The target is large ribosomal subunit protein uL6 from Salinispora tropica.

Target sequence: MSRIGRKSIPVPTGVDVTIAGQTVTVKGPKGELSHTIAEPITIDRAEDGQLNVARPNDERKAKELHGLSRTLVANMIVGVTEGYRKSLEIAGTGYRVTAKGKDLEFALGFSHPVTVVAPEGITFSVEKPTLFHVAGINKQLVGEVAANIRKIRPPEPYKGKGVKYQGEVIRRKAGKAGKK

Starting minibinder: QAAFAFSDARIAEQLRRAIEAAREYKRGNEGAYFNIRIMYMYLRYYYRQGGRLSAEARELLRELLRILRQ

The two are predicted to dock like this:
Amino acid sequence: MSRIGRKSIPVPTGVDVTIAGQTVTVKGPKGELSHTIAEPITIDRAEDGQLNVARPNDERKAKELHGLSRTLVANMIVGVTEGYRKSLEIAGTGYRVTAKGKDLEFALGFSHPVTVVAPEGITFSVEKPTLFHVAGINKQLVGEVAANIRKIRPPEPYKGKGVKYQGEVIRRKAGKAGKK
Amino acid sequence: QAAFAFSDARIAEQLRRAIEAAREYKRGNEGAYFNIRIMYMYLRYYYRQGGRLSAEARELLRELLRILRQ
């Protein structure tokens, strides 16, 4: 595991990485992100310019934290270069999304429309009334915002009506027919 | 912190939007409560990244909670 954890994180051209103690700052074309790596995990920069994330031992907790820390740093590099995007679909008659400036307005069967305010670092876009996108440089934030929007009206188990991730397979249940 | 682009002014703006949503919720717009959930997520994320609320933002948060308790 230490050898796998010693596999370097490449730093693409156009990305500046600064390490100050446990704090890693990554700057690229799309912006800047920062993360403080949890002890006892360490990070340094190799002579070839790649980043090395290391753990102090092979105990289970150290191995888990090592993998997480490496992933979070790698995600920052991708975020400031390519960005992240989650696409969501809406199913159900009359269910729709509309762009409202930077925000989203949903018609999801409630008595009133639901407005979702765009957080800092997140850009909403509407491709169709039933297809929209959540984009940003922070992978965790993009994921959390998308998950919270899905929770407004999750897909119900019979007809799959609601908000789902694009391509998400919804396990459906057959309706129960009672004898009457 | 600069990584999440959450300034004191941006947090205060988001809290003002949440207050508006809370008033809509109290007027019978049940869906407006989801905007308040999103603000809770913002606050949690802001604190996890080392952010601290300004005096203005704390006052706005107090007002939001007051409206919700009614």
């Amino acid at each position: 595991m230490s050898r796998i954890g010693r596999k370097s994180i490449p730093v693409p051209t156009g990305v500046d990485v600064t390490i100050a103690g446990q704090t890693v700052t990554v700057k690229g074309p799309k912006g800047e992100l920062s993360h403080t790596i949890a002890e006892p995990i360490t990070i340094d920069r190799a002579e070839d310019g790649q980043l090395n994330v290391a753990r102090p031992n092979d105990e289970r907790k150290a191995k888990e934290l090592h993998g997480l820390s490496r992933t979070l740093v790698a995600n920052m590099i991708v975020g400031v270069t390519e960005g992240y995007r989650k696409s969501l679909e809406i199913a159900g008659t009359g269910y729709r999304v509309t762009a409202k400036g930077k925000d989203l307005e949903f018609a999801l069967g409630f008595s009133h429309p639901v407005t979702v305010v765009a957080p800092e670092g997140i850009t909403f876009s509407v491709e169709k009334p039933t297809l929209f996108h959540v984009a940003g440089i922070n992978k965790q934030l993009v994921g959390e915002v998308a998950a919270n929007i899905r929770k407004i009206r999750p897909p119900e188990p019979y007809k799959g009506k609601g908000v789902k991730y694009q391509g998400e397979v919804i396990r459906r249940k057959a309706g129960k027919a009672g004898k009457k | 912190q600069a990584a999440f682009a959450f300034s004191d002014a941006r947090i205060a703006e988001q809290l003002r939007r949440a207050i508006e949503a809370a008033r809509e919720y109290k007027r019978g717009n049940e869906g407006a409560y989801f905007n308040i959930r999103i603000m809770y997520m913002y606050l949690r994320y802001y604190y996890r990244q080392g952010g601290r609320l300004s005096a203005e933002a704390r006052e706005l948060l107090r007002e939001l909670l007051r409206i919700l308790r009614q």

All structures and effects on binding described here are computed, so they are plausible estimates rather than measurements.

## Candidate 1

A3→S + Y42→F is predicted to be neutral, and the starting design remains the incumbent. In that design, A3 in the binder's N-terminal loop lies against target S34, and Y42 in its second helix rests on target P119. The mutations add a hydroxyl at the first site and remove one at the second. The candidate cannot be placed reliably on the target, so the tie says little about either position.

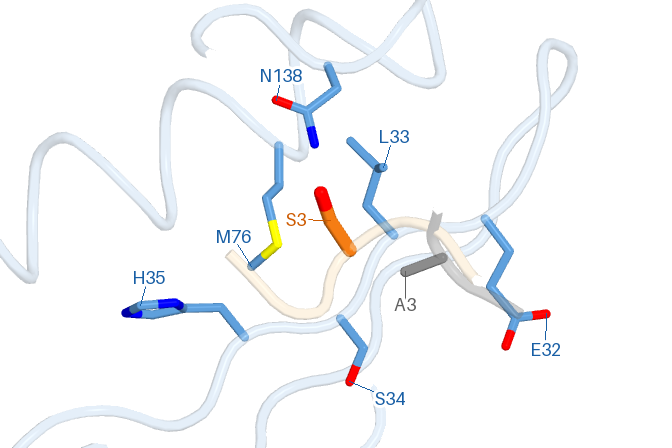
A3→S near target L33, S34 and N138, with the candidate overlaid on the earlier pose; old side chains are gray, new ones orange and target residues blue. Here and below, any dashes link polar atoms that lie close in one sampled model; the description keeps to bonds found in a majority of the models.

## Candidate 2

With A5→Q + F34→V + Y45→F, the modelled interface improves greatly, and this becomes the incumbent. In the binder's second helix, F34 lay against target F110, V114 and I152. The smaller valine keeps I152 and meets V116 and N148 instead. One turn along, binder R37 gains hydrogen bonds to the backbone and side chain of target N148, while binder N29 bonds to the backbone of target P113.

Binder F45 covers target Q140, L141 and E144 just as the tyrosine did, and Q5 in the N-terminal loop only grazes the target. Less bulk at position 34 may let the helix settle more closely, but the three mutations share the credit.

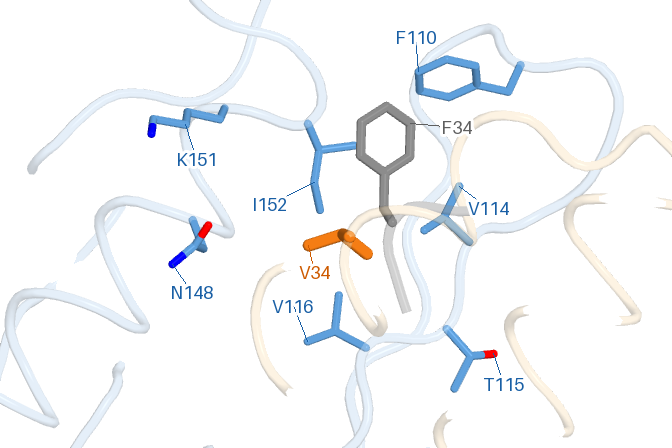
F34→V among target F110, V114, V116, N148 and I152.

## Candidate 3

V34→I + N35→R is predicted to bind much worse than the incumbent. Binder V34 sits against target V116, N148 and I152, while its neighbor N35 hydrogen-bonds to the backbone of target T115 and V117. No dependable pose emerges for the candidate. Isoleucine may crowd the valine's site, or arginine may be too long to reproduce the close backbone bonds of a short amide.

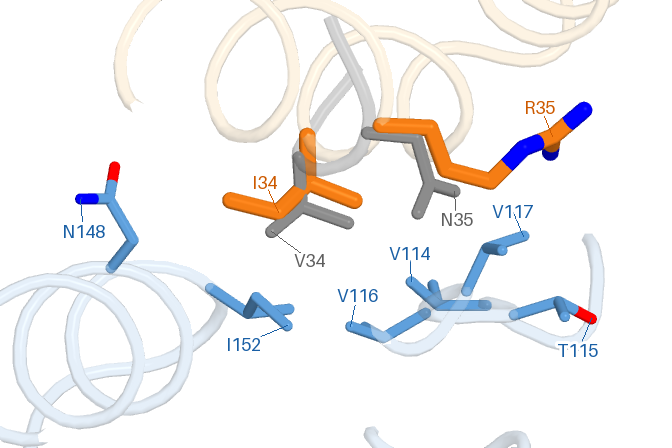
V34→I + N35→R beside target T115, V116, V117, N148 and I152.

## Candidate 4

Q5→K + R37→I weakens the modelled interaction, so the incumbent stays. Binder Q5 had only glancing contacts, and lysine makes no lasting ones. The clearer change is in the second helix, where isoleucine cannot donate the side-chain hydrogen bonds that R37 made to target N148. Binder V34 also loses touch with target V116, and binder I38 with target N148. This suggests that R37 helps seat the surrounding nonpolar residues, although Q5→K may contribute to the decline.

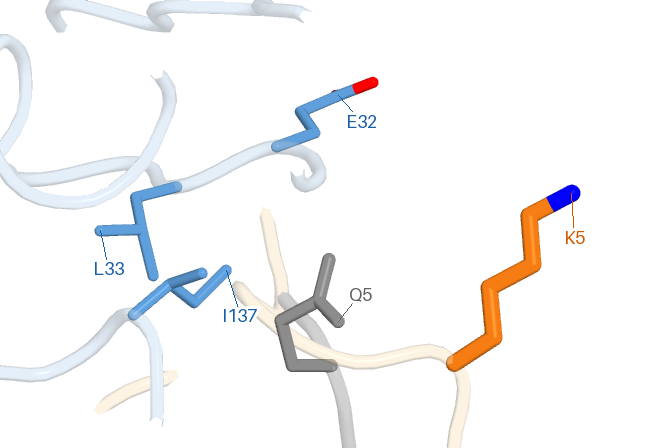
Q5→K near target E32, L33 and I137.

## Candidate 5

A3→L + N35→D is predicted to diminish binding sharply and is dropped. Leucine adds bulk where binder A3 merely brushed target L33 and S34. Aspartate matches the size of binder N35 but lacks its amide hydrogens, so it could not donate to backbone carbonyls along target T115 to V117. The pose is too uncertain to confirm either effect. Still, both replacements of N35 accompany a large predicted loss, consistent with a need for a short hydrogen-bond donor.

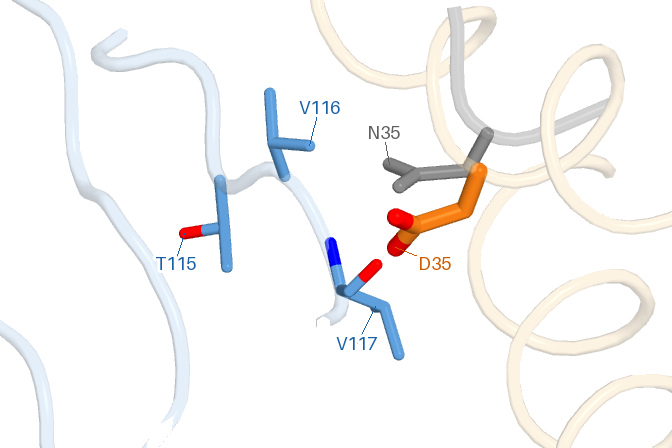
N35→D beside target T115, V116 and V117, with the candidate overlaid on the earlier pose.

## Candidate 6

D8→L + R10→E is predicted to be beneficial and gives a new incumbent. Both positions lie in the binder's first helix, and neither residue at position 8 makes a sustained contact with the target. Binder R10 formed a salt bridge with target E120, whereas E10 stays against that residue and brings like charges together. Binder R17 also loses its salt bridge to target D103, while binder F4 gains contact with target L33. These contacts do not explain the gain, which could come from a change in the helix or the loop before it.

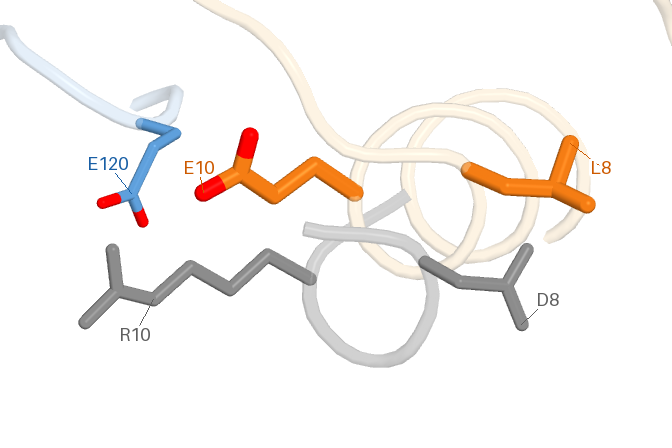
D8→L + R10→E, shown with target E120.

## Candidate 7

The modelled interface deteriorates severely with F4→I + V34→W, and neither mutation is kept. Binder F4 had rested against target L33 and N138, and binder V34 against target V116 and I152. The candidate's placement is unresolved. Tryptophan plausibly overfills a site where phenylalanine and isoleucine also appear in lower-ranked designs, but losing the ring at position 4 could matter too.

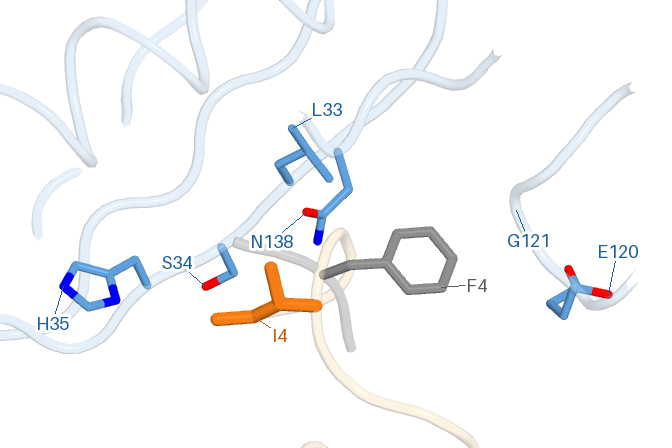
F4→I near target L33, E120 and N138, with the candidate overlaid on the earlier pose.

## Candidate 8

N29→H + I38→M is predicted to boost binding, and this candidate takes over as incumbent. In the binder's second helix, M38 keeps the isoleucine's contacts with target P119 and N148 and also reaches V145. A longer, flexible side chain may fill this largely nonpolar space better. In the loop before that helix, H29 stays against target H112 but gives up the asparagine's bond to the backbone of target P113.

Elsewhere, binder E10 gains a hydrogen bond to the backbone of target E120. Binder F4 loses its contacts with target L33 and N138, and binder N35 its bond to target V117. Several contacts therefore trade places, and the gain cannot be assigned to either mutation alone.

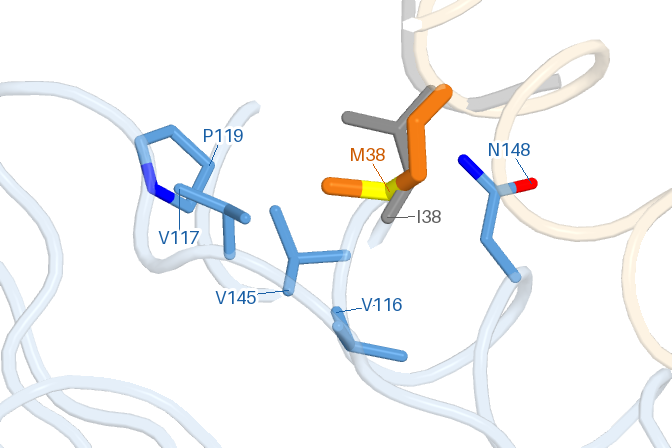
I38→M among target V116, P119, V145 and N148.

## Candidate 9

A3→P + Y42→F is predicted to bind worse and is set aside. Where binder A3 skimmed the target, proline lies against target L33 and forms a backbone-to-backbone hydrogen bond with target S34. Binder F42 keeps the tyrosine's contact with target P119. However, binder E10 loses its bond to the backbone of target E120, so securing the N-terminal loop may come at a cost nearby.

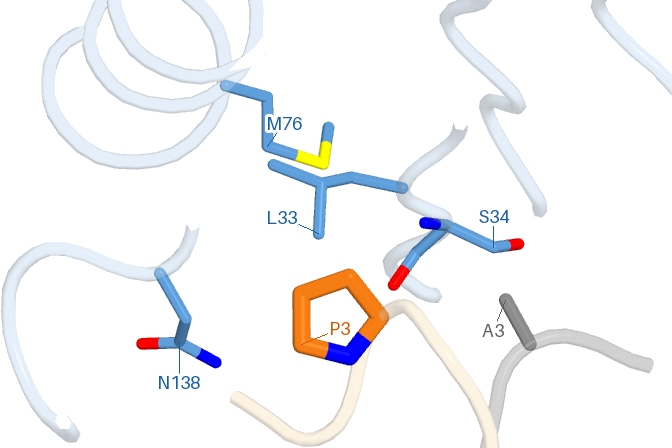
A3→P beside target L33 and S34, with the earlier binder overlaid on the new pose.

## Candidate 10

The modelled interaction gets weaker with E13→R + A18→G + Y42→F, leaving the incumbent in place. Positions 13 and 18 in the binder's first helix have no persistent target contact before or after. Binder F42 adds target L141 to its contact with P119, and binder E10 leans against target E120. These added contacts do not account for a decline. Glycine tends to destabilize helices, which offers one possible cause.

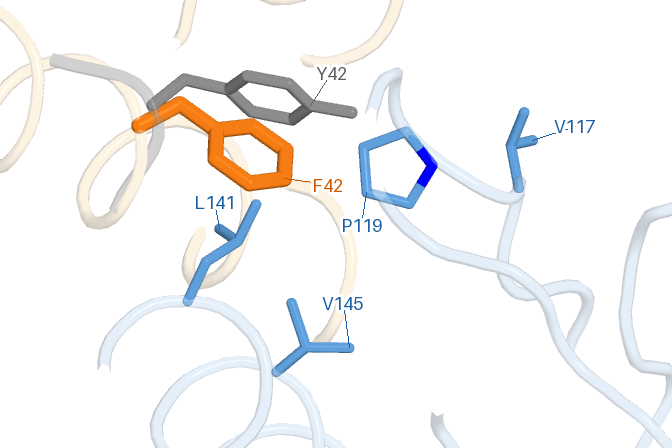
Y42→F near target P119 and L141.

## Candidate 11

A2→P + Q14→M is predicted to be strongly deleterious and is not carried forward. Binder position 2, near the N-terminus, stays clear of the target. In the first helix, Q14 had no regular partner, and methionine only brushes target E120. Binder R37 gains a bond to the side chain of target N148, but binder E10 loses its bond to the backbone of target E120. A nonpolar group may suit that acidic neighborhood poorly, though the contacts hardly explain so large an effect.

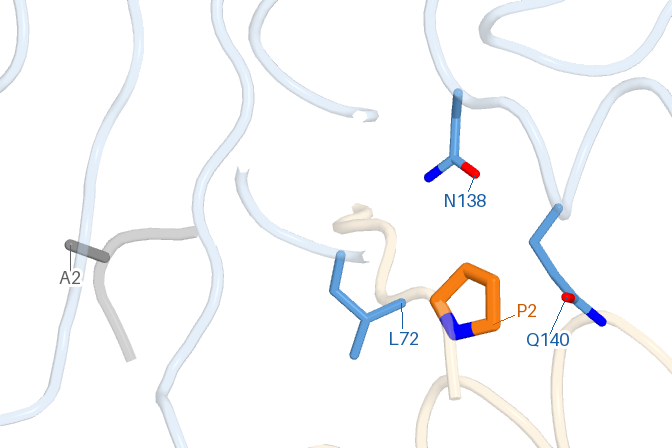
A2→P with target L72, N138 and Q140, and the earlier binder overlaid on the new pose.

## Candidate 12

E13→R + R17→A is predicted to diminish binding, and the incumbent holds. In the binder's first helix, R13 reaches the backbone of target A118, where glutamate had no partner. Alanine, however, is too short to keep the contact between binder R17 and target V117. Binder N35 and Y42 gain hydrogen bonds to the backbone of target V117 and E120, respectively. The added bonds may fail to compensate for uncovering V117, or R13 may itself be unfavorable.

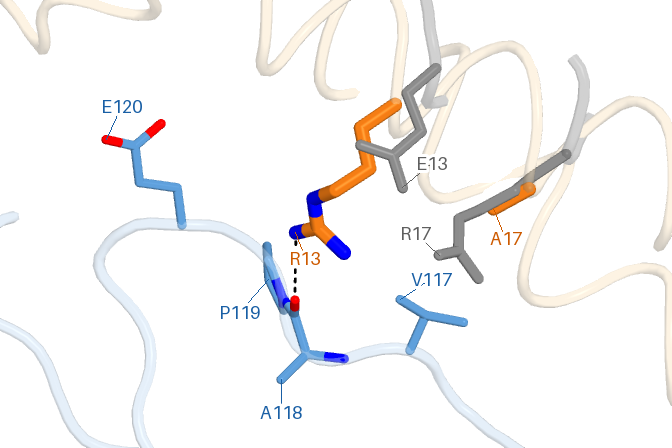
E13→R + R17→A alongside target V117, A118, P119 and E120.

## Candidate 13

Q14→M + Y42→F makes the modelled interaction far weaker and is discarded. Binder M14 finds no stable partner, F42 touches target P119 and L141, and the whole binder shifts. Its first residues pick up contacts with target H35, M76 and Q140. Meanwhile, binder F6 leaves target L141, M41 leaves target V145, and E10 loses its bond to target E120. Central packing appears to be traded for contacts at the tip. Both candidates with Q14→M show large predicted losses, which casts suspicion on it without isolating it.

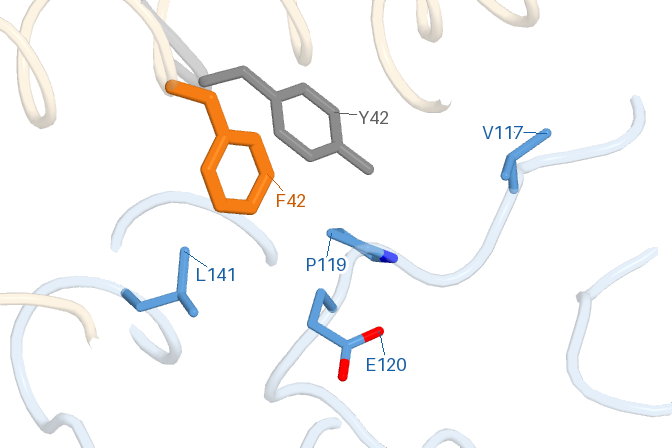
Y42→F with target V117, P119, E120 and L141.

## Candidate 14

With E13→R + Y42→F, the modelled interface deteriorates, so the incumbent is retained. Binder R13 only skims target E120, and F42 still rests on target P119. Binder E10 remains against target E120 but loses its backbone bond, while binder R37 gains a bond to the side chain of target N148. This is candidate 10 without A18→G, so the glycine is not needed for a decline. Either remaining mutation could be responsible.

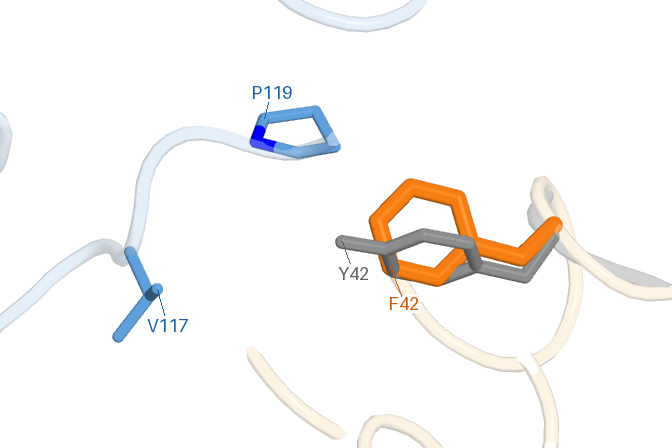
Y42→F beside target V117 and P119.

## Candidate 15

F6→Y + M41→L is predicted to bind far worse, and the incumbent stands. F6, in the binder's N-terminal loop, bridged target P119, E120 and L141. Tyrosine hydrogen-bonds to the backbone of E120 but abandons the two nonpolar residues. In the binder's second helix, L41 keeps target E144 and V145 but lacks the methionine's contact with L141.

Binder V34 and R37 gain bonds to target N148, while binder M38 loses contact with it and E10 loses its bond to target E120. Both mutations withdraw from target L141, a plausible source of the large predicted loss.

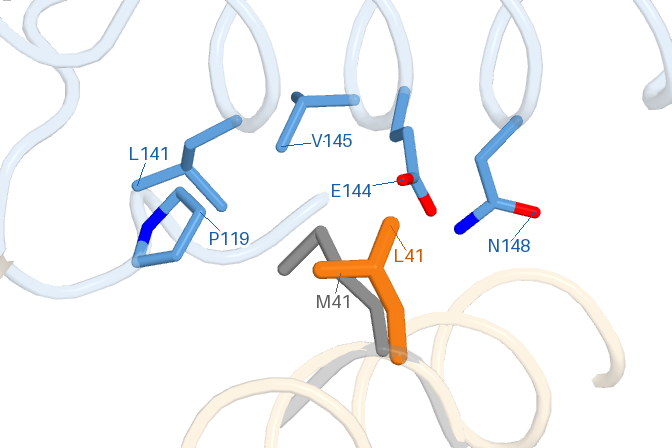
M41→L among target L141, E144 and V145.

## The resulting design

Candidate 8 is the best overall, with a confidently modelled interface and much better predicted binding than the starting design. It carries A5→Q + D8→L + R10→E + N29→H + F34→V + I38→M + Y45→F.

Final minibinder: QAAFQFSLAEIAEQLRRAIEAAREYKRGHEGAYVNIRMMYMYLRFYYRQGGRLSAEARELLRELLRILRQ

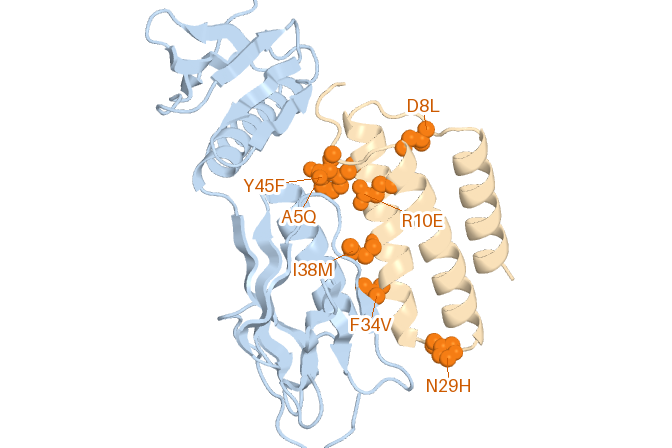
The final complex, with the target pale blue, the binder pale orange and side chains that differ from the start as orange spheres.

## What the predictions favor

Because mutations always come in groups, each preference is an inference. The predictions favor a binder helix lying between the target's V116 to P119 stretch and its Q140 to I152 helix. Binder position 34 suits a small nonpolar residue against target V116 and I152. Flexible methionines at 38 and 41 share target V145, while binder F6, M41 and F45 cover target L141, and Y42 rests on target P119.

Around this core, the favored design has a short amide at binder position 35 for the backbone of target T115, and arginine at 37 for the backbone of target N148. Binder R44 and R48 form salt bridges with target E144, although neither position is varied. At the edges, binder Q5 and E10 bond to the backbone of target E120, R17 covers target V117, and H29 meets target H112.

The predictions argue against enlarging binder V34, replacing N35 or R37, and uncovering target L141. Binder Q14→M, E13→R and Y42→F appear in no improved candidate. Extra hydrogen bonds or N-terminal contacts are not expected to help when they cost central packing.